# A nanobody against a bacterial virulence factor domain: what makes a design better?

Our target is a virulence factor domain-containing protein from bacteria, and the sequence we work with may be only one domain of it. Our binder is a nanobody, a single antibody domain that reaches its target mainly through three loops, CDR1, CDR2 and CDR3. Everything here is in silico: structures and outcomes alike are predictions drawn from a model's interface score, not measurements, and whether any design really binds is unknown.

Target sequence: MQEFLARISQRRAASRSGRLRGSGILTRYQILYWKTVPAQVKVFPESGRPLTRLMPDRFQAEIDRMAMEQGLAGTDDYLNQWQWTAKLERSGNPAQVLEALIQELEAEWNSRSSE

Starting binder sequence: QVQLVESGGGLVQAGGSLRLSCAASGNIDDALGYGWYRQTPGSQRELVATIINPHDFRAGNTNYVDSVKGRFTISGDNAKNTVYLQMSSLKPEDTAVYYCNLYLAGYGPRSGYNYWGQGTQVTVSS

A model of the two together, with the target as the first chain:
Amino acid sequence: MQEFLARISQRRAASRSGRLRGSGILTRYQILYWKTVPAQVKVFPESGRPLTRLMPDRFQAEIDRMAMEQGLAGTDDYLNQWQWTAKLERSGNPAQVLEALIQELEAEWNSRSSE
Amino acid sequence: QVQLVESGGGLVQAGGSLRLSCAASGNIDDALGYGWYRQTPGSQRELVATIINPHDFRAGNTNYVDSVKGRFTISGDNAKNTVYLQMSSLKPEDTAVYYCNLYLAGYGPRSGYNYWGQGTQVTVSS
Repeated sequence: MQEFLARISQRRAASRSGRLRGSGILTRYQILYWKTVPAQVKVFPESGRPLTRLMPDRFQAEIDRMAMEQGLAGTDDYLNQWQWTAKLERSGNPAQVLEALIQELEAEWNSRSSE
Repeated sequence: QVQLVESGGGLVQAGGSLRLSCAASGNIDDALGYGWYRQTPGSQRELVATIINPHDFRAGNTNYVDSVKGRFTISGDNAKNTVYLQMSSLKPEDTAVYYCNLYLAGYGPRSGYNYWGQGTQVTVSS
């Protein structure tokens, strides 16, 4: 679990580090996972409360299927699988970052399914 | 730092209802969710109900132990940073101390950043 989140954070941080600072607004964000399934994206505007968006319903359905299959439903072990990534940054305003992240996470998930 | 205060416990007859409240104070921006647990003397705490995503309860994932499904409902009020447990059709077996838990999983699994309240007694008489 932590190795997965560490690899995701390193990969996304490395991708950002090659960009020029003069390209516009940076928005901080986190991704919520249950095991390796993305569930939620949170972004942090310069002011105001964080904004969150759930992944499409099929992601929660997959989490529920896995939890039942693994005997985790209704246990502390189910709760222990929920983890946020480290806070990361990318170019764009909060709305742009939310939309881009949702689309990227869906594409990454779909590519895992079509192997 | 987060503090949790439970309230709403008490004595009720079997078949009755109670509503437990858990008010959170402090910074909960990184909260994963809330849980309600219960414990009787000589036993380990039992998970009763959870809600993930306390900042938007409409979209939160709820889960219940089988013995309370259909009788207990977890909900919340984002404006008050408060989670509730509505208990209906209460049975003597529901007698326990009920604890609220706030889980902050953003620092890793089993990180020790979870917060617990002091508990509220629920006693169901026959």

How does the starting design sit? Residues are counted straight along each chain. In the model, binder Leu32 in CDR1 lies against target Leu32 and Trp82, while Asp29 touches Pro50. From CDR2, Thr50 meets Leu79, Ile52 meets Trp82, Asn53 meets Gln40 and Ala59 meets Leu54. Tyr103 in CDR3 also rests on Leu79. The framework helps too: Tyr37 hydrogen-bonds to Asp76, Leu47 sits against Gly74 and Thr75, and Asn61 touches Gln60.

Now we change residues, always starting from the best design so far, and ask what each change does.

## P54L and Y107V

May I ask you to tell me whether the mutant with P54L in CDR2 and Y107V in CDR3 binds the target less or more avidly than the running best, here the starting design? More avidly, the model predicts. Neither old residue holds a steady target contact. Leu54 still finds none, but Val107 now sits against Trp84, Ala105 reaches Trp82, and Gly108 pairs backbone to backbone with Trp84. Perhaps the smaller, greasy valine suits this spot better than tyrosine, though the two mutations are not separated. Both are carried forward.

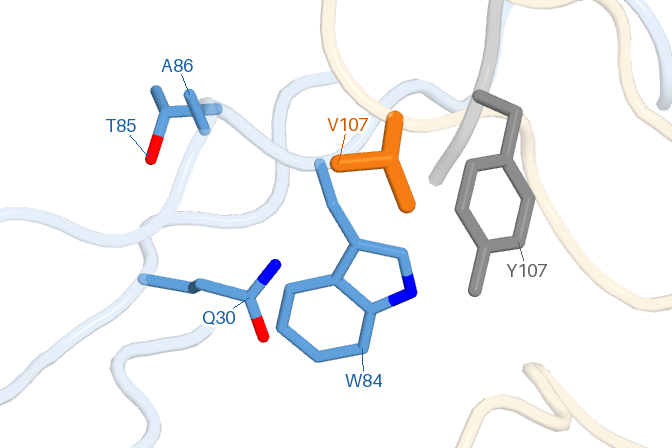
Close-up of Y107V, with the old side chain gray, the new one orange and target residues Gln30, Trp84, Thr85 and Ala86 blue. These views use one predicted model apiece and draw its polar contacts as dashes; the description keeps to bonds found in a majority of the models.

## P109G

Does P109G, in CDR3, render the binder less effective at binding the target? No, it is predicted to be more effective. Pro109 only grazes target Gln2, whereas the backbone of Gly109 hydrogen-bonds to Gln83. A likely reason is that glycine, having no side chain, lets the loop's backbone come close. Gly109 joins the running best.

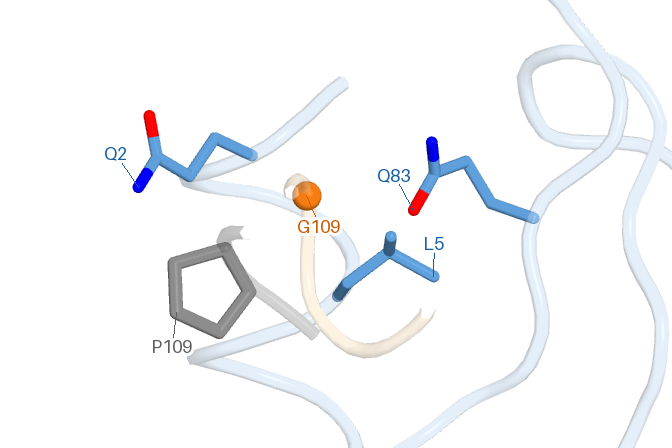
Close-up of P109G with target residues Gln2, Leu5 and Gln83.

## L32N and G106H

Would the mutant carrying L32N in CDR1 and G106H in CDR3 bind the target less well than the running best? Yes, far less well, by the model's estimate. Before the change, Leu32 lies against Trp82 and Gly106 pairs backbone to backbone with Trp84. Afterwards the model settles on no placement it trusts, so there are no new contacts to compare. Polar asparagine may suit the greasy Trp82 poorly, and histidine adds bulk where there was none; the pair cannot tell us which matters. The running best stands.

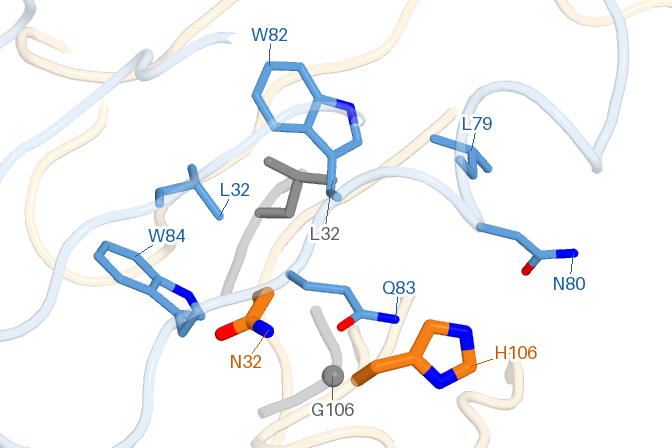
Close-up of G106H and L32N with target residues Leu32, Leu79, Asn80, Trp82, Gln83 and Trp84.

## D29L and G106M

Quick sanity check on D29L in CDR1 with G106M in CDR3: gain, loss, or wash? Loss, and a large one in the prediction. Asp29 starts with a backbone hydrogen bond to Lys42 and a contact with Pro50, and Gly106 with its backbone pairing to Trp84. The mutant again has no trustworthy placement. Methionine's bulk at 106 is a plausible culprit, but D29L shares the blame. Neither mutation is kept.

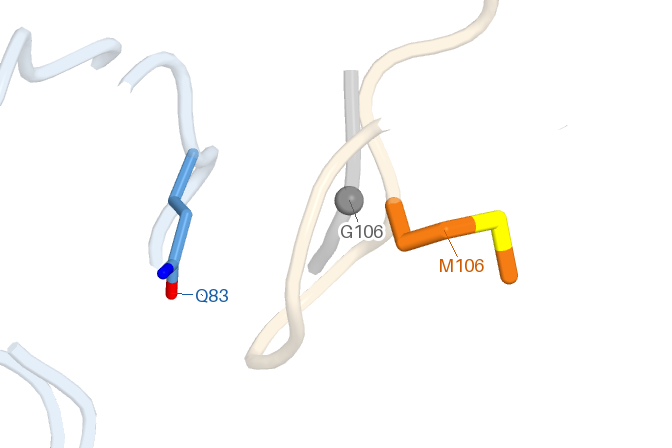
Close-up of G106M with target residue Gln83.

## G106E and V107I

Comment on whether G106E and V107I, neighbours in CDR3, favour or disfavour binding to the target. Together they strongly disfavour it, the model predicts. Gly106 pairs with the backbone of Trp84 and Val107 rests on that same residue's side; with the mutations, no reliable placement emerges. Glutamate brings both size and charge to a spot that held neither, which may be the trouble, while isoleucine is a mild change from valine. The running best is unchanged.

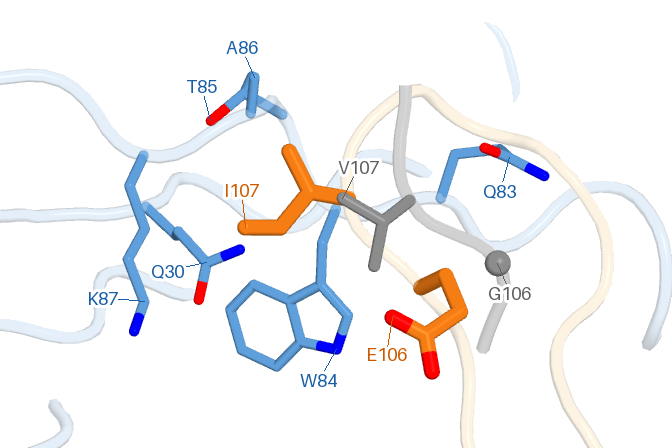
Close-up of V107I and G106E, the variant laid onto the earlier design's pose, with target residues Gln30, Gln83, Trp84, Thr85, Ala86 and Lys87.

## V107Y

May I ask you to tell me whether the V107Y mutant, which puts tyrosine back in CDR3, binds the target less or more avidly than the running best? Less avidly, in the prediction. Val107 lies against Trp84; Tyr107 moves to Ala86, and Gly108 loses its backbone pairing with Trp84. New touches do appear, from Leu47 to Thr75, Thr50 to Leu79 and Asn63 to Tyr78, yet they seem not to compensate. Tyrosine's size may disturb the neighbouring backbone. Val107 stays.

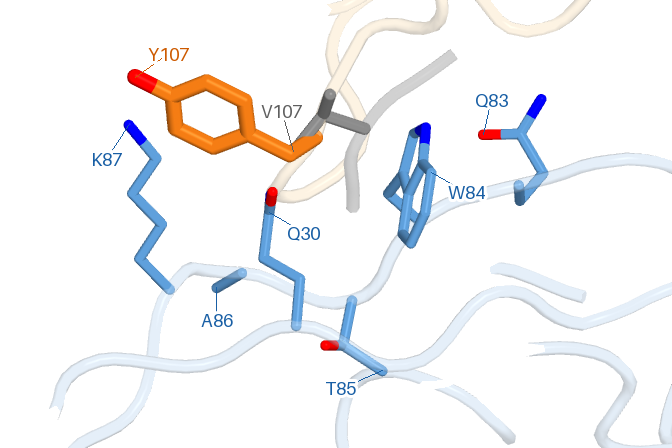
Close-up of V107Y with target residues Gln30, Gln83, Trp84, Thr85, Ala86 and Lys87.

## H55Q and A105V

Does the pair H55Q in CDR2 and A105V in CDR3 render the binder less effective at binding the target? Yes, less effective, as modelled. His55 hydrogen-bonds to Thr52 and rests on Leu54; Gln55 holds neither contact. Val105 does widen its reach from Trp82 to Gln83 and Trp84, and Thr50 gains Leu79, but the salt bridge between binder Asp30 and target Lys42 disappears. Glutamine lacks histidine's aromatic ring, which may explain the lost contact with Leu54. Both mutations are dropped.

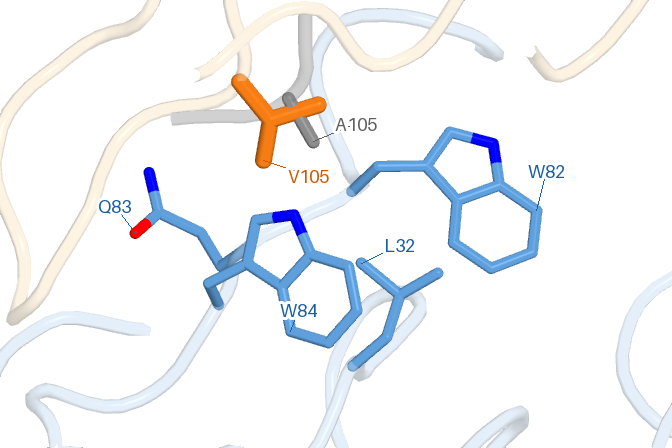
Close-up of A105V with target residues Leu32, Trp82, Gln83 and Trp84.

## Y103T

Would the Y103T mutant, changed in CDR3, bind the target less well than the running best? No, about as well, according to the model. Tyr103 rests on Leu79, and the smaller Thr103 makes no steady contact at all. Losing that touch costs nothing visible, which suggests it contributes little. With no gain to bank, Tyr103 remains.

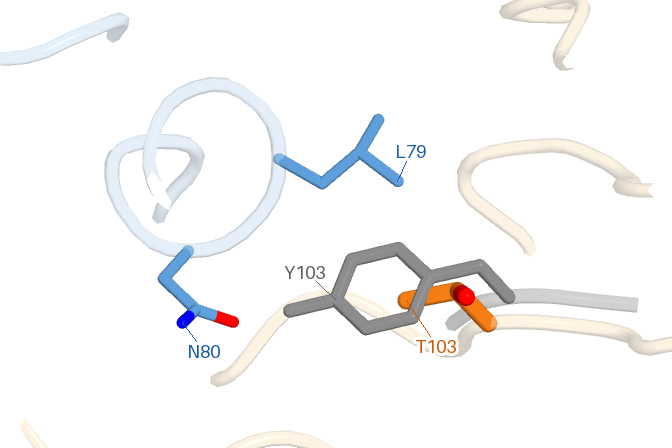
Close-up of Y103T with target residues Leu79 and Asn80.

## L32V and Y103F

Quick sanity check on L32V in CDR1 with Y103F in CDR3: gain, loss, or wash? Wash, the model expects. Binder residue 32 shifts from Trp82 to target Leu32, and Phe103 keeps tyrosine's contact with Leu79. Asp30 gains a backbone hydrogen bond to Trp84, and Leu47 touches Gly74. Both replacements stay hydrophobic, which fits the small effect. The running best keeps Leu32 and Tyr103.

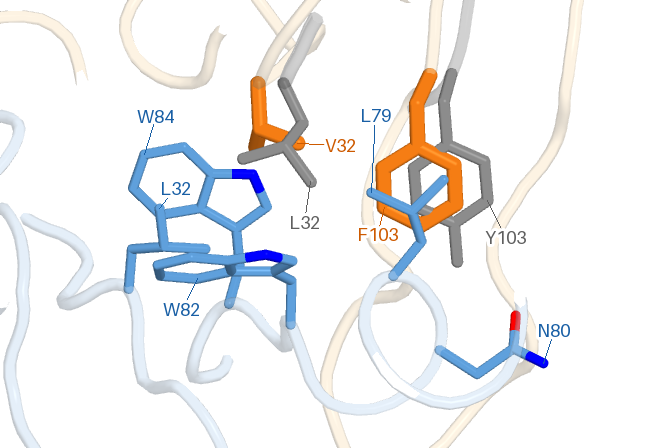
Close-up of L32V and Y103F with target residues Leu32, Leu79, Asn80, Trp82 and Trp84.

## G106L and G108K

Comment on whether G106L and G108K, both in CDR3, favour or disfavour binding to the target. They disfavour it heavily, in the model's view. Both glycines pair backbone to backbone with Trp84, and no dependable placement survives their replacement. Two side chains now crowd a stretch that had none, so bulk is the natural suspect, though the mutations are not told apart. Both glycines stay.

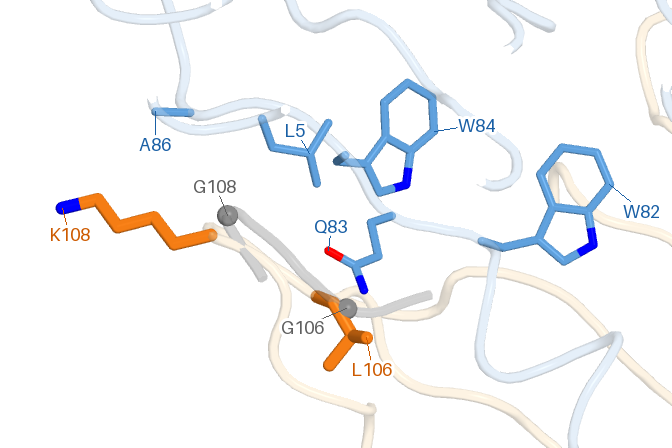
Close-up of G108K and G106L with target residues Leu5, Trp82, Gln83, Trp84 and Ala86.

## G106D and R110L

May I ask you to tell me whether the mutant with G106D and R110L, both in CDR3, binds the target less or more avidly than the running best? Far less avidly, the model predicts. Gly106 gives up its place beside Trp84, and Arg110 its backbone hydrogen bond to Gln83, for a complex the model cannot place with confidence. Aspartate is small but charged, and still larger than glycine; that may be enough, if R110L is not to blame. Nothing is carried forward.

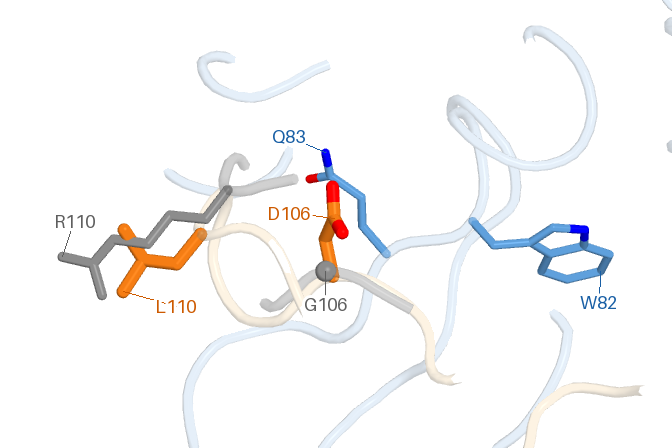
Close-up of G106D and R110L with target residues Trp82 and Gln83.

## A105L and G106T

Does the pair A105L and G106T, side by side in CDR3, render the binder less effective at binding the target? Yes, much less effective by prediction. Ala105 touches Trp82 and Gly106 pairs with Trp84, but the mutant yields no credible placement. Threonine is uncharged and modest in size, so charge cannot be the whole story at 106; added bulk may be, with A105L adding some of its own. The running best holds.

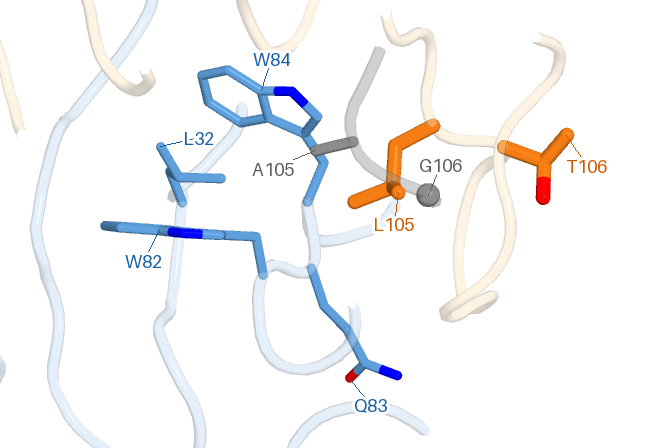
Close-up of A105L and G106T with target residues Leu32, Trp82, Gln83 and Trp84.

## L32W and G108Y

Would the mutant with L32W in CDR1 and G108Y in CDR3 bind the target less well than the running best? Yes, less well, the model suggests. Yet Trp32 still lies against Trp82, and Tyr108 keeps the backbone pairing with Trp84 while adding Leu5, Ala6 and Ala86. The contacts listed do not explain the loss. Leu32 and Gly108 stay.

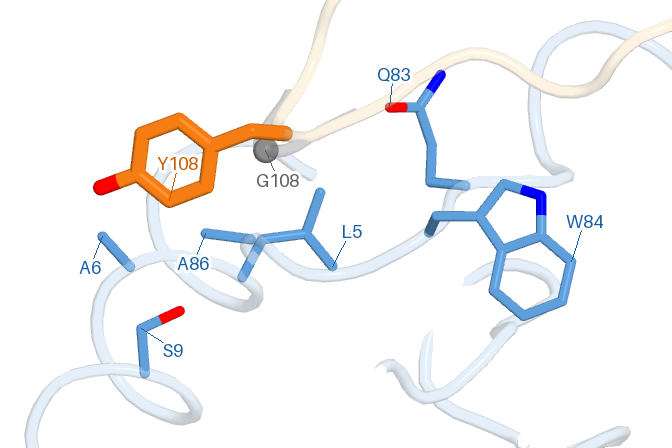
Close-up of G108Y with target residues Leu5, Ala6, Ser9, Gln83, Trp84 and Ala86.

## D30N and L32V

Quick sanity check on D30N and L32V, both in CDR1: gain, loss, or wash? Gain, in the prediction. Asp30 gives up its salt bridge with Lys42; Asn30 instead rests on Trp84 and hydrogen-bonds to it through its backbone. Val32 touches both target Leu32 and Trp82. Removing a charge beside an aromatic residue may help, but the pair shares the credit. Asn30 and Val32 enter the running best.

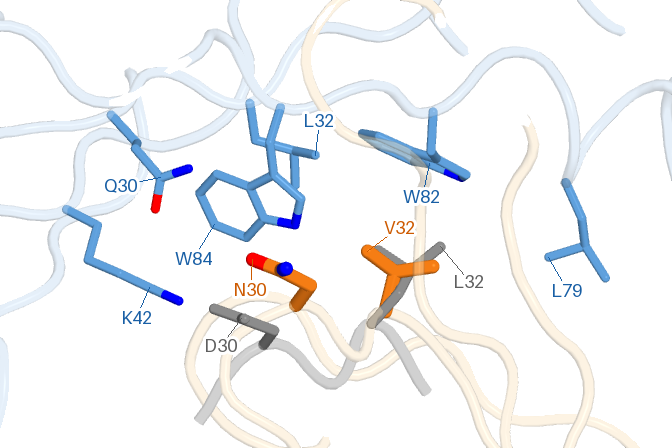
Close-up of D30N and L32V with target residues Gln30, Leu32, Lys42, Leu79, Trp82 and Trp84.

## G109F

Comment on whether G109F, in CDR3, favours or disfavours binding to the target. It disfavours binding, as computed. The backbone hydrogen bond moves from Gln83 to Gln2, and the phenyl ring covers Gln2 and Ala6. Leu47 gains Gly74 and Ile52 gains Trp82, but His55 loses Leu54. The large ring probably displaces the loop from its better position. Gly109 is retained.

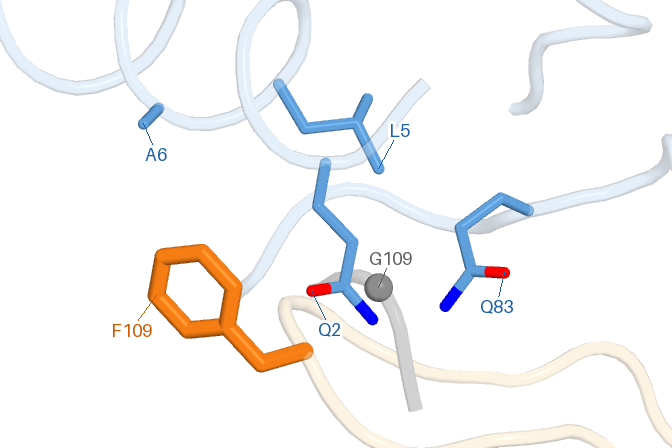
Close-up of G109F with target residues Gln2, Leu5, Ala6 and Gln83.

## I52L and Y103H

May I ask you to tell me whether the mutant with I52L in CDR2 and Y103H in CDR3 binds the target less or more avidly than the running best? More avidly, the model predicts. Ile52 rests on Tyr78, while Leu52 turns to Trp82. Tyr103 touches Leu79 and hydrogen-bonds to Asn80; His103 keeps Leu79 and uses its side chain to hydrogen-bond to that residue's backbone. Leucine's greasy side chain suits Trp82, and histidine is still aromatic and polar, but neither can claim the gain alone. Both are carried forward.

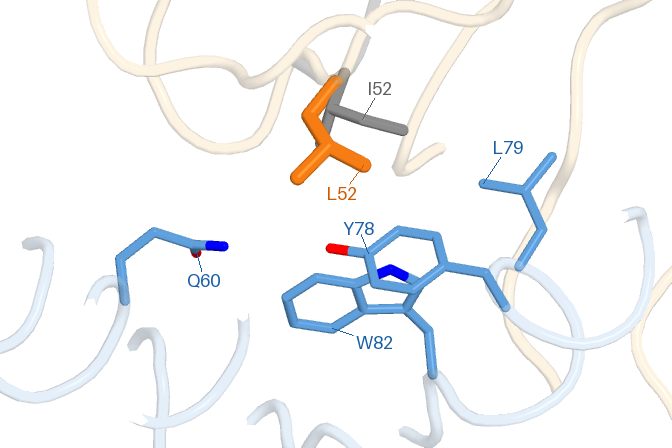
Close-up of I52L with target residues Gln60, Tyr78, Leu79 and Trp82.

## R58F

Does R58F, in CDR2, render the binder less effective at binding the target? Yes, less effective, the model estimates. Neither Arg58 nor Phe58 holds a steady target contact, so the contacts offer no explanation. Arg58 stays.

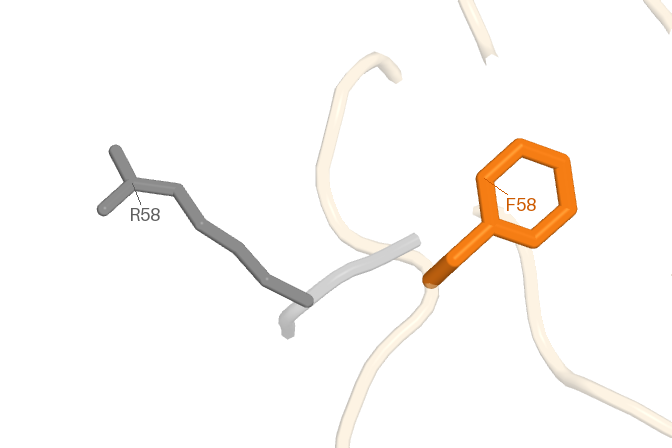
Close-up of R58F, the old binder laid onto the new pose, with no target residue close enough to be drawn.

## F57L and R110G

Would the mutant with F57L in CDR2 and R110G in CDR3 bind the target less well than the running best? Yes, less well, in the model's judgement. Residue 57 has no steady contact either way, and residue 110 keeps its backbone hydrogen bond to Gln83. The losses lie elsewhere: Tyr37 lets go of Asp76, and Leu54 loses both its backbone hydrogen bond to Gln40 and its contact with Trp82. Why these distant contacts go is unclear. Neither mutation is kept.

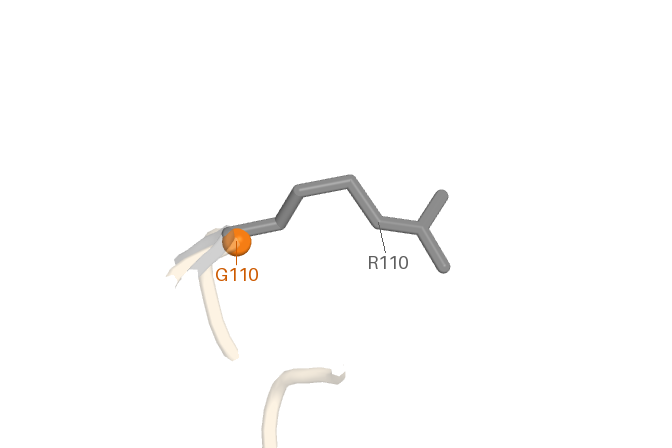
Close-up of R110G, with no target residue close enough to be drawn.

## The final design

The overall best is therefore the design reached with I52L and Y103H. It carries P54L, Y107V, P109G, D30N, L32V, I52L and Y103H, and is predicted to be far better than the start, with moderate confidence in its interface.

Final binder sequence: QVQLVESGGGLVQAGGSLRLSCAASGNIDNAVGYGWYRQTPGSQRELVATILNLHDFRAGNTNYVDSVKGRFTISGDNAKNTVYLQMSSLKPEDTAVYYCNLHLAGVGGRSGYNYWGQGTQVTVSS

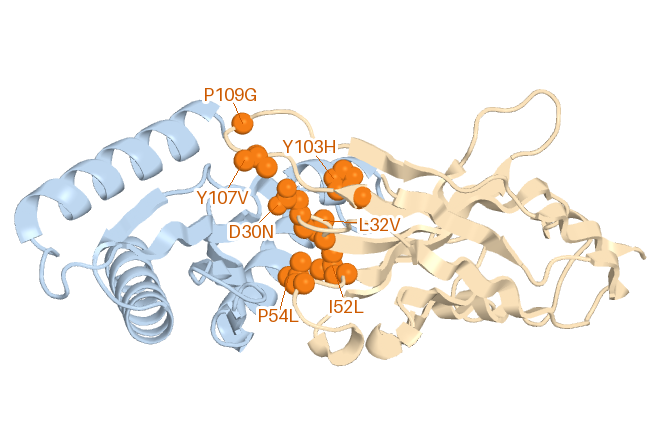
The whole final complex, target pale blue and binder pale orange, with the side chains that differ from the start as orange spheres.

## What this target wants from a binder

What do the predictions favor? First, a CDR3 whose backbone can lie close to the target's Gln83 and Trp84. Glycine at 106 looks most important: histidine, methionine, glutamate, leucine, aspartate and threonine all fail badly there, though each arrives with a partner mutation. At 109, glycine beats both proline and phenylalanine in single changes. Gly108 is worth keeping, but its replacements were only tried in pairs.

Second, modest hydrophobic side chains for Trp82, Trp84 and Leu32. At 107, valine beats tyrosine in a direct swap. Valine at 32 and leucine at 52 belong to improved pairs, so their own shares are unknown. Ala105 is best left small for now, since valine and leucine appear there only in losing pairs.

Third, a few well-placed polar groups. Asn30 and His103 came in with gains, but position 103 also tolerates threonine, so its contact is hardly essential. His55, bonded to Thr52, is worth keeping, with the caution that its only replacement came alongside A105V.

What should a designer avoid? Above all, any side chain at 106, and bulky ones at 107 and 109. Keep Arg58 too, even though its contacts do not say why. And do not simply count contacts: the L32W and G108Y pair adds several and is still predicted to bind less well.